Q: What is the target?

A: A DUF3263 domain-containing protein from Microbacterium, possibly just one domain of it. The binder is a nanobody, and the site is mostly helical, with one loop residue.

Q: The target sequence is MASWPAMPAPTPADLLDFERAHPRHNGSKEEKIIRELGIGPARYYQLLARVAASPEGMQHDPLTARRVRERGSRRLVA

The starting nanobody is EVQLQASGGGLVQPGGSLRLSCAASGITSSIYLVSWYRQAPGKQREVVATILNDGLTFYQDSVEGRFTISRDMAKNTVYLQMNSLKPEDTAVYFCNALVVNGEATEYWGQGTQVTVSS

Predicted starting complex, target first:
Amino acid sequence: MASWPAMPAPTPADLLDFERAHPRHNGSKEEKIIRELGIGPARYYQLLARVAASPEGMQHDPLTARRVRERGSRRLVA
Amino acid sequence: EVQLQASGGGLVQPGGSLRLSCAASGITSSIYLVSWYRQAPGKQREVVATILNDGLTFYQDSVEGRFTISRDMAKNTVYLQMNSLKPEDTAVYFCNALVVNGEATEYWGQGTQVTVSS
């Protein structure tokens, strides 16, 4: 079974742009994460959270970065 | 500082079940996600299951359908229910938490041994 393709690591911009384009998680998004970013979904969300909290990520796309940081907050989803 | 305590490992026959627990203490902000990793002898550590603070879960292909990650928010504890265990699941299992509070920080628990022996 082939592993994920050997691709350059996604940049903060790559991760936030991808999240902006695919804000809801589903099986199609999982397939695109692997195919377009070359990483697994668990790794994607780990990196996305780090980027959304970074100065680089907040400068690149502050709205997407904020939504990512606030994902799963019970106060925000109520 | 956040501390993670993993427990629940043991020796089990093929086809058996175990439930691992990862209890978090020292938390001053919400845990963003928790992952279970495993490391078999001579192998690199690999992610097995992940749960985000909004309830989204992800599994390595080899365990999907057999393992279930869940959480008890009141106890700050994450579980890994491992069913239909196979010898290839033998490994030391580690929990990992990502906390985001202005910056992102990872915390690791101690390993708990799981051995599946025929």

How should the trials be read?

A: All structures and binding changes here are computed predictions, unconfirmed by measurement. Numbering is sequential along each chain, with no antibody scheme. Mutations are always in the binder, and each trial is compared with the parent, the best design so far.

Q: Trial 1 is A104->Y in CDR3. The alanine packs against target R50 and hydrogen-bonds to it through its backbone. What does this do to the interaction?

A: It is predicted to loosen it. No reliable pose emerges, but tyrosine may be too bulky for so close an approach to the arginine.

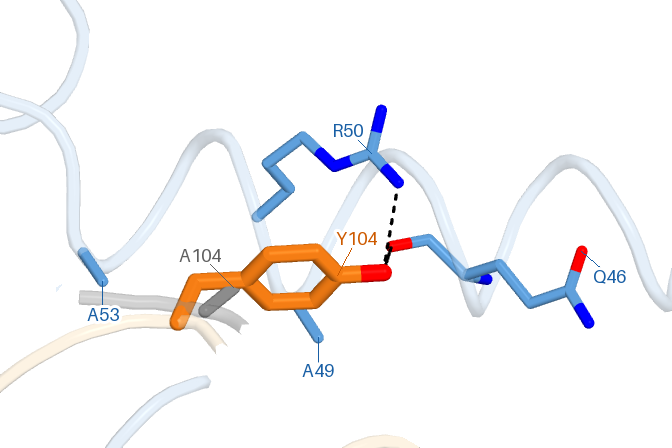
A104->Y near target Q46, A49, R50 and A53, with the old side chain gray, the new one orange and target residues blue. Dashes in these pictures mark polar contacts in a single prediction; only those that persist from model to model count as bonds in the text.

Q: Trial 2 pairs L56->P and F58->Y in CDR2. Both old residues touch target H25, and F58 also meets target E30, P41 and Y45. Could these give a tighter hold?

A: No, the predicted hold is looser, and the pose is uncertain. Proline could distort the backbone, or the added hydroxyl could fit poorly.

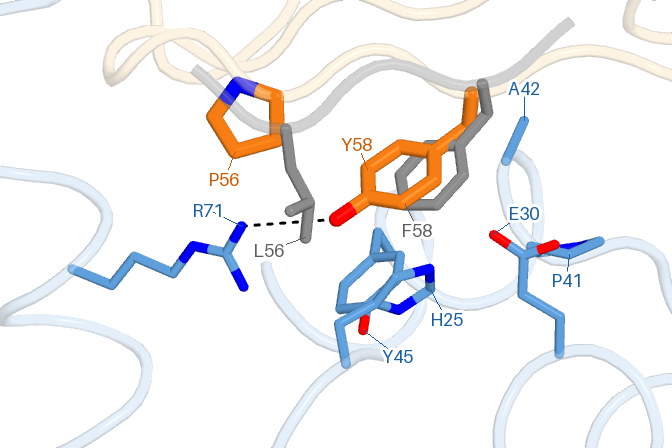
L56->P and F58->Y near target H25, E30, P41 and Y45.

Q: Trial 3 combines L52->I in CDR2 with E106->L in CDR3. L52 rests on target Y45, and E106 forms a salt bridge with target R50. Which binds more strongly, variant or parent?

A: The parent, by a wide predicted margin. The variant has no dependable pose. Leucine cannot make the salt bridge, though isoleucine's different branching could also contribute.

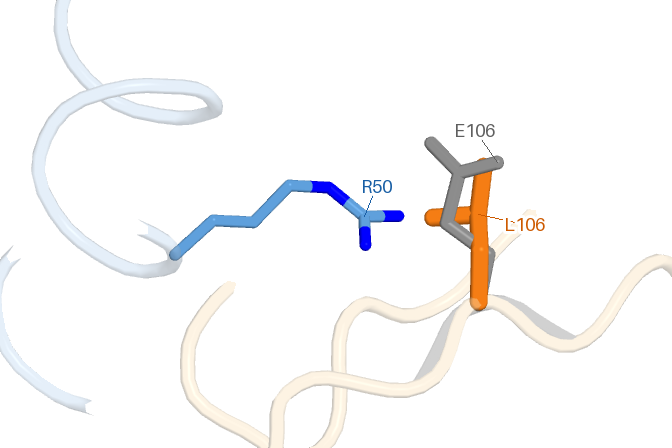
E106->L beside target R50, with the variant laid onto the parent's pose.

Q: Trial 4 makes F58->K and G102->N. F58 lies against target H25, E30, P41 and Y45, while G102 in CDR3 grazes target A53. Does this favor binding or disfavor it?

A: The prediction strongly disfavors it, leaving the pose unresolved. Lysine may be a poor substitute for a broad ring, and losing glycine may strain CDR3.

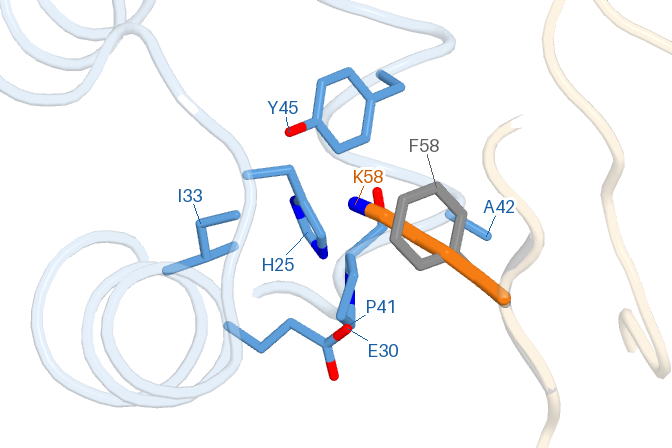
F58->K near target H25, E30, P41 and Y45, overlaid on the parent's pose.

Q: Trial 5 brings D54->E and L56->V to CDR2. D54 brushes target R71, and L56 packs against target H25. What happens to the interaction?

A: It tightens in the prediction, and both mutations carry forward. V56 keeps the histidine contact, while E54 just reaches target L76. In the binder's framework, V47 gains packing on target A42 and N96 a hydrogen bond to target Q46. A subtle reseating may explain the gain, but neither mutation can be credited alone.

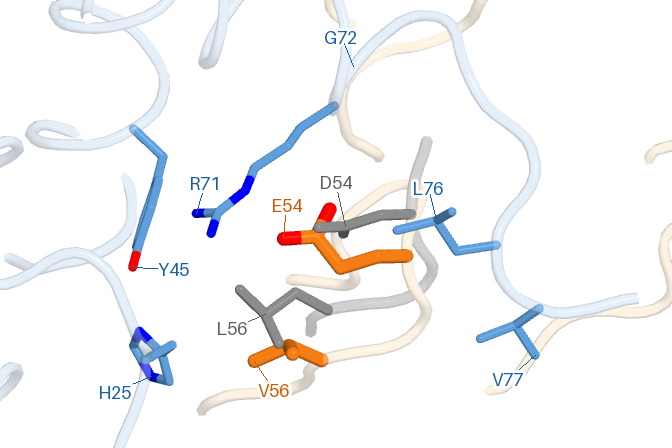
D54->E and L56->V near target H25, R71 and L76.

Q: Trial 6 tries T50->F with F58->Y in CDR2. T50 skims target A42, and F58 contacts target H25, P41, A42 and Y45. Could the hold be tighter?

A: No, a much looser hold is expected, with no trustworthy pose. A new ring at 50 may crowd the neighboring one at 58, though the hydroxyl remains a suspect.

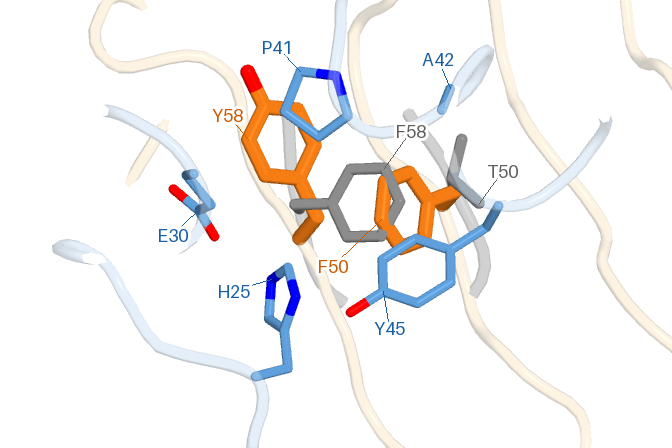
T50->F and F58->Y near target H25, P41, A42 and Y45.

Q: Trial 7 makes L98->I and A104->P in CDR3, where the old residues lean on target Q46 and R50 respectively. How does it rank against the parent?

A: The parent is predicted to bind far more strongly, and the variant's placement is unclear. Proline lacks a backbone NH and isoleucine branches near the backbone, so either could disturb the loop.

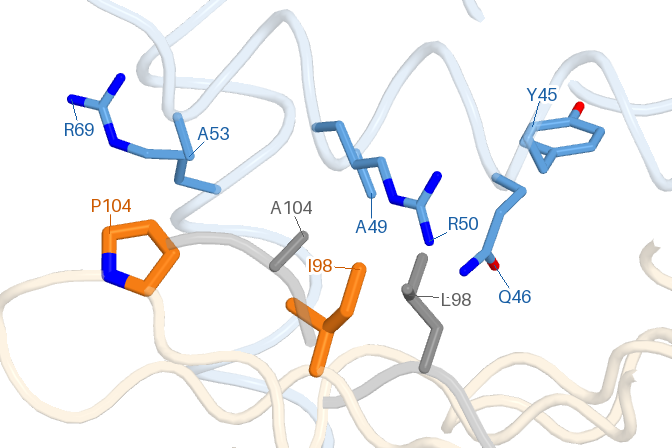
L98->I and A104->P near target Q46, A49 and R50.

Q: Trial 8 is L52->W with A104->V. L52 touches target Y45, and A104 touches target R50. Is binding favored?

A: It is heavily disfavored in the model, which finds no convincing pose. Both side chains grow, so crowding is plausible at either spot.

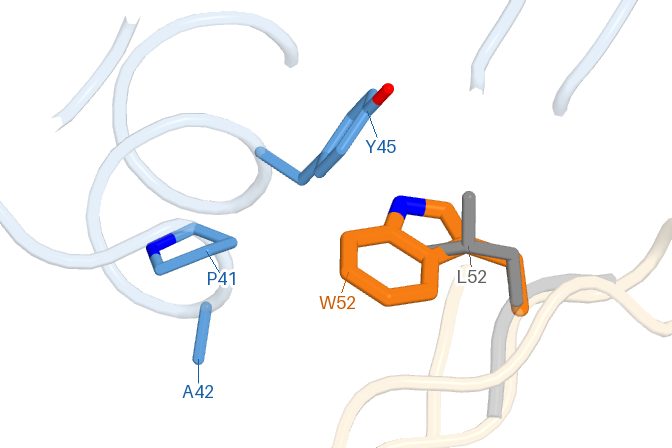
L52->W near target P41, A42 and Y45, overlaid on the parent's pose.

Q: Trial 9 is Y32->F in CDR1. The tyrosine packs against target Y45, A49, V68 and G72. What does removing its hydroxyl do?

A: The predicted interaction tightens, and F32 joins the parent. The ring keeps those contacts except G72, and this largely nonpolar patch probably suits a ring without a polar tip. Binder I31 and L98 gain packing on target L76 and A49 respectively, while binder R71 nears the like-charged target R75. Binder V47 and N96 lose their recent contacts, and binder N53 loses a hydrogen bond to target R74's backbone.

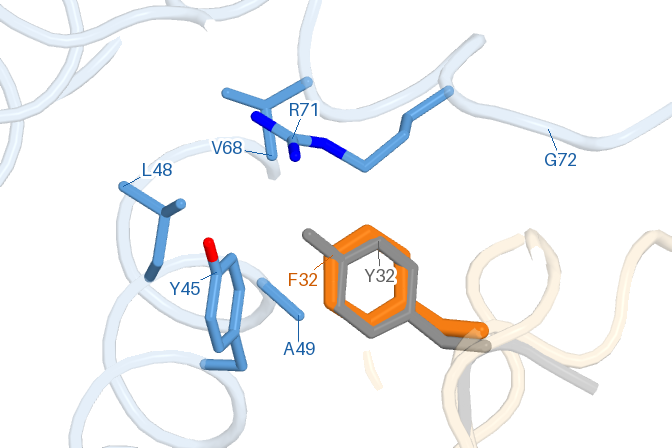
Y32->F among target Y45, A49, V68 and G72.

Q: Trial 10 is F32->L, replacing the ring that sits against target Y45, A49 and V68. Could leucine hold tighter?

A: No, the computed hold is far looser, with no settled pose. Hydrophobicity alone seems insufficient: the patch probably needs the ring's size and flat face.

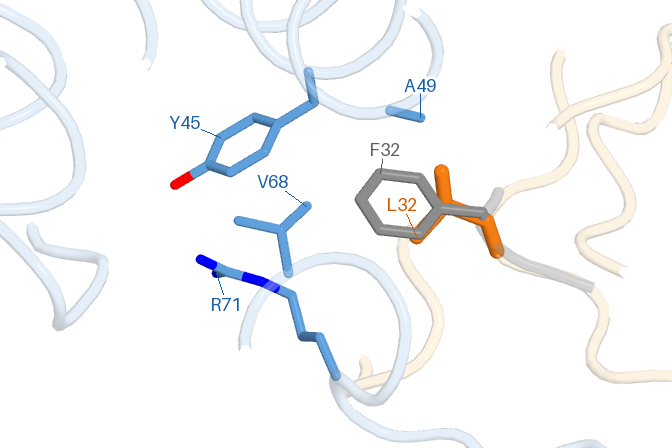
F32->L near target Y45, A49 and V68, overlaid on the parent's pose.

Q: Trial 11 joins N53->D and F58->W in CDR2. N53 hydrogen-bonds to the backbone of target G72 and L76 and packs on target R75 and L76. F58 covers target H25, E30, P41, A42 and Y45. Is variant or parent stronger?

A: The parent, by far, in the prediction. The variant cannot be placed reliably. Aspartate loses asparagine's hydrogen-bond-donating amide, and tryptophan may overfill its space.

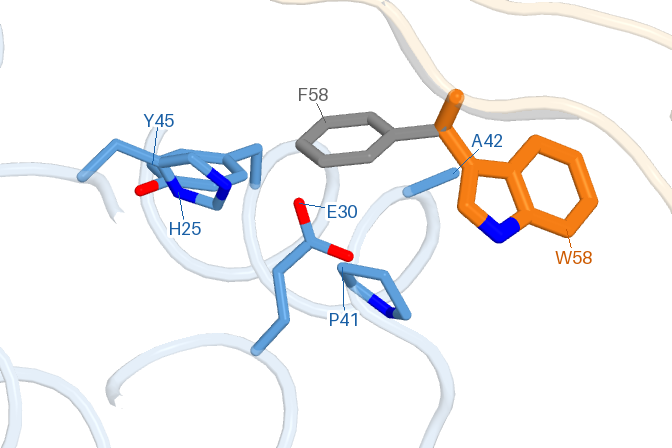
F58->W near target H25, E30, P41, A42 and Y45, overlaid on the parent's pose.

Q: Trial 12 makes T28->I and S30->H in CDR1. T28 has no consistent target contact, and S30 touches target S73. Does the pair favor binding?

A: It does in the prediction, and both are kept. H30 still touches target S73, and I28 remains without a steady partner. Histidine may offer more surface, but the contacts do not explain the gain.

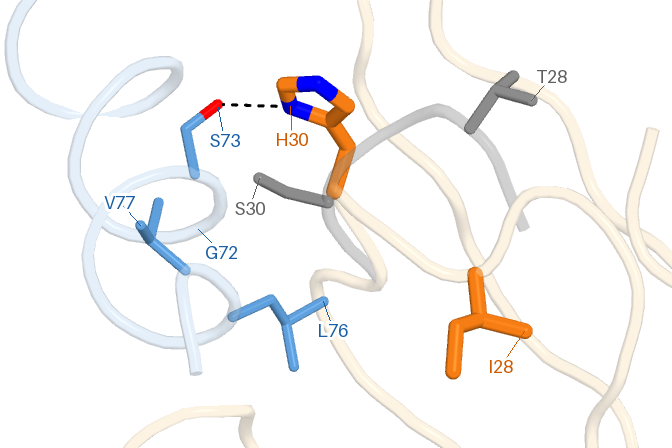
T28->I and S30->H near target G72, S73 and L76.

Q: Trial 13 combines T50->I and F58->L. T50 packs against target A42, and F58 against target H25, E30, P41, A42 and Y45. What becomes of the interaction?

A: It is predicted to loosen greatly. Both new residues keep the old partners, and binder S35 gains a hydrogen bond to target Q46. However, binder F32 loses target Y45 and binder L98 loses target Q46, suggesting that the altered shapes shift the fit elsewhere.

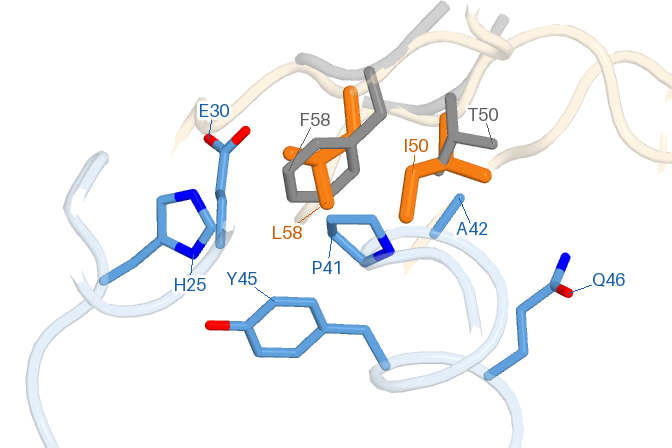
T50->I and F58->L near target H25, E30, P41, A42 and Y45.

Q: Trial 14 pairs E54->T with F58->V. In this parent, E54 forms a salt bridge with target R71, and F58 spans target H25, E30, P41, A42 and Y45. Could the hold tighten?

A: No, the modelled hold is much looser. T54 only grazes target R71 and G72, V58 misses target H25 and E30, and binder F32 and L98 slip off target Y45 and A49. New contacts from binder S35, V47 and N53 apparently cannot offset the lost charge and reach.

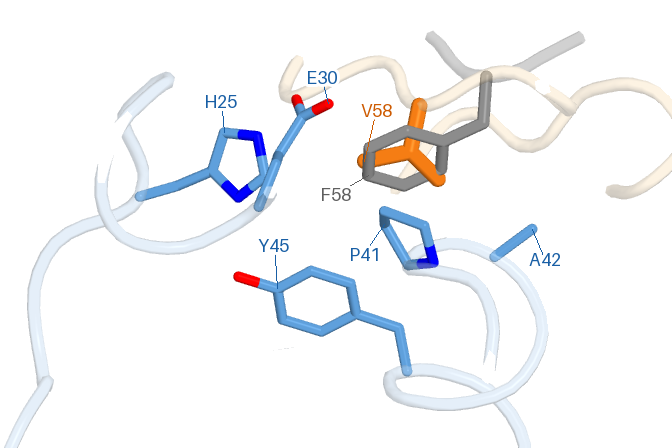
F58->V near target H25, E30, P41, A42 and Y45.

Q: Trial 15 is S29->L in CDR1 with V100->A in CDR3. S29 has no lasting target contact, while V100 rests against target R69. How does it rank?

A: The parent is expected to bind much more strongly, and the variant's pose is doubtful. Alanine may be too short to pack on the arginine, or leucine may upset CDR1.

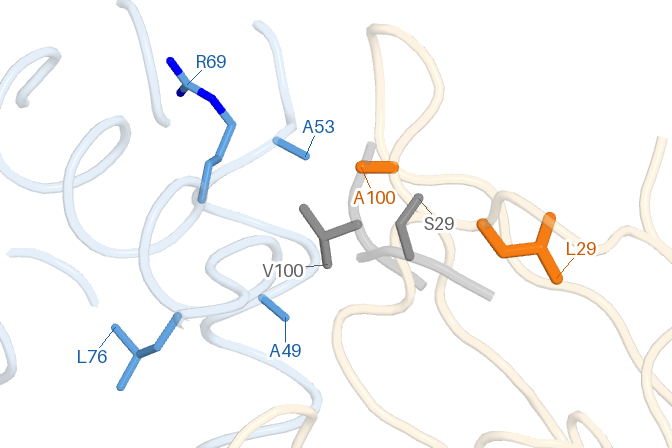
S29->L and V100->A near target A53, R69 and L76.

Q: Trial 16 makes F32->I and G55->M. F32 contacts target Y45, A49 and V68, and G55 in CDR2 has no regular partner. Is binding favored or disfavored?

A: Strongly disfavored, the prediction says, with no clear pose. That fits a need for a ring at 32, although replacing glycine could also strain the CDR2 turn.

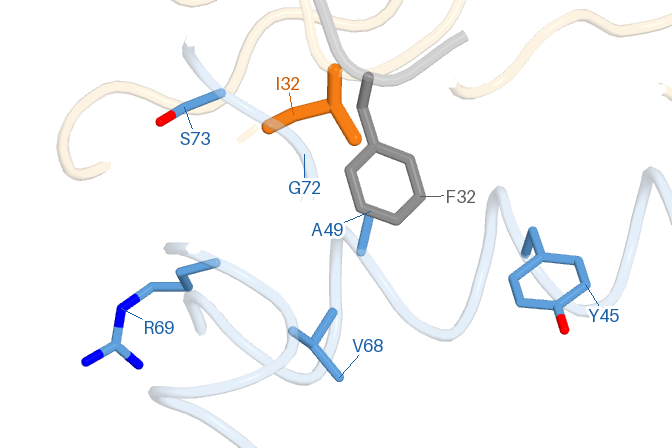
F32->I near target Y45, A49 and V68.

Q: Trial 17 is T50->P, at the threonine touching target A42. What does it do to the interaction?

A: It loosens it sharply in the prediction, and no firm pose results. Proline probably disrupts backbone hydrogen bonding in the strand leading into CDR2.

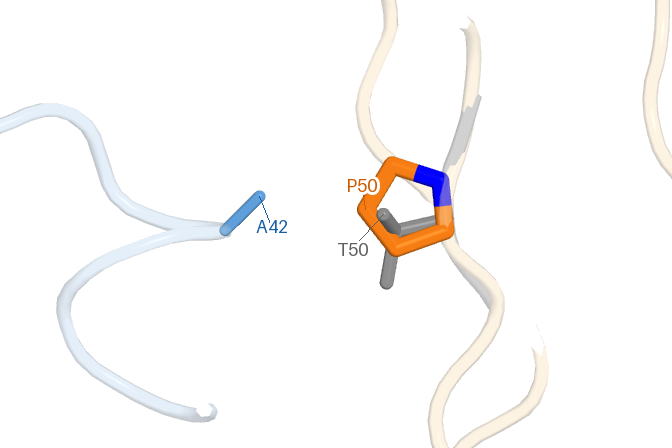
T50->P beside target A42, overlaid on the parent's pose.

Q: Trial 18 is F58->V alone, removing the ring that touches target H25, E30, P41, A42 and Y45. Could that give a tighter hold?

A: No, the predicted hold is far looser even with E54 intact. Valine again misses target H25 and E30, probably because it is too short. Binder H30 and F32 lose target S73 and Y45, and binder E64 nears the like-charged target E30. Binder S35 and V47 gain contacts, apparently without compensating.

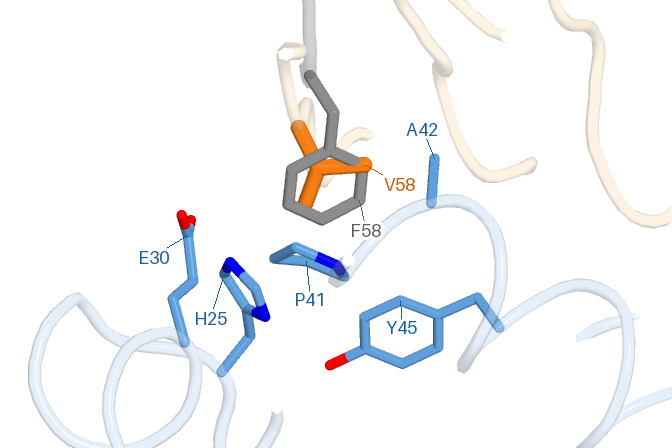
F58->V amid target H25, E30, P41, A42 and Y45.

Q: Which design is best overall?

A: The one from trial 12, carrying T28->I, S30->H, Y32->F, D54->E and L56->V. It is predicted to bind far better than the start, with a confidently modelled interface.

Its sequence is EVQLQASGGGLVQPGGSLRLSCAASGIISHIFLVSWYRQAPGKQREVVATILNEGVTFYQDSVEGRFTISRDMAKNTVYLQMNSLKPEDTAVYFCNALVVNGEATEYWGQGTQVTVSS

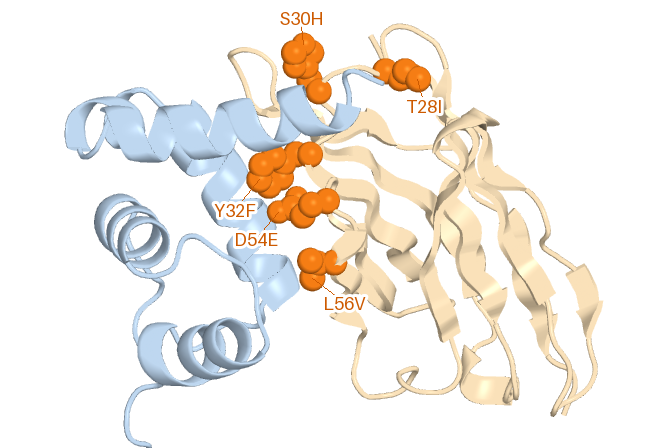
The final complex, with the target pale blue, the binder pale orange and side chains that differ from the start as orange spheres.

Q: What does this target want from a binder?

A: The predictions favor phenylalanines at binder 32 and 58, both touching target Y45. The first also covers target A49 and V68, and the second reaches target H25, E30, P41 and A42. Binder L33, L52 and L98 add nonpolar packing around target Y45 and Q46, and binder Y37 hydrogen-bonds to that glutamine.

At the edges, the favored design pairs binder E54 and E106 with target R71 and R50, and keeps a neutral amide at binder 53 beside target R75 and L76. It has compact side chains at binder 50 and 104 and valines at 56 and 100, though these preferences rest largely on paired mutations.

The predictions argue most directly against leucine at 32, valine at 58, proline at 50 and tyrosine at 104. Removing either salt bridge also looks risky, although neither loss is tested alone.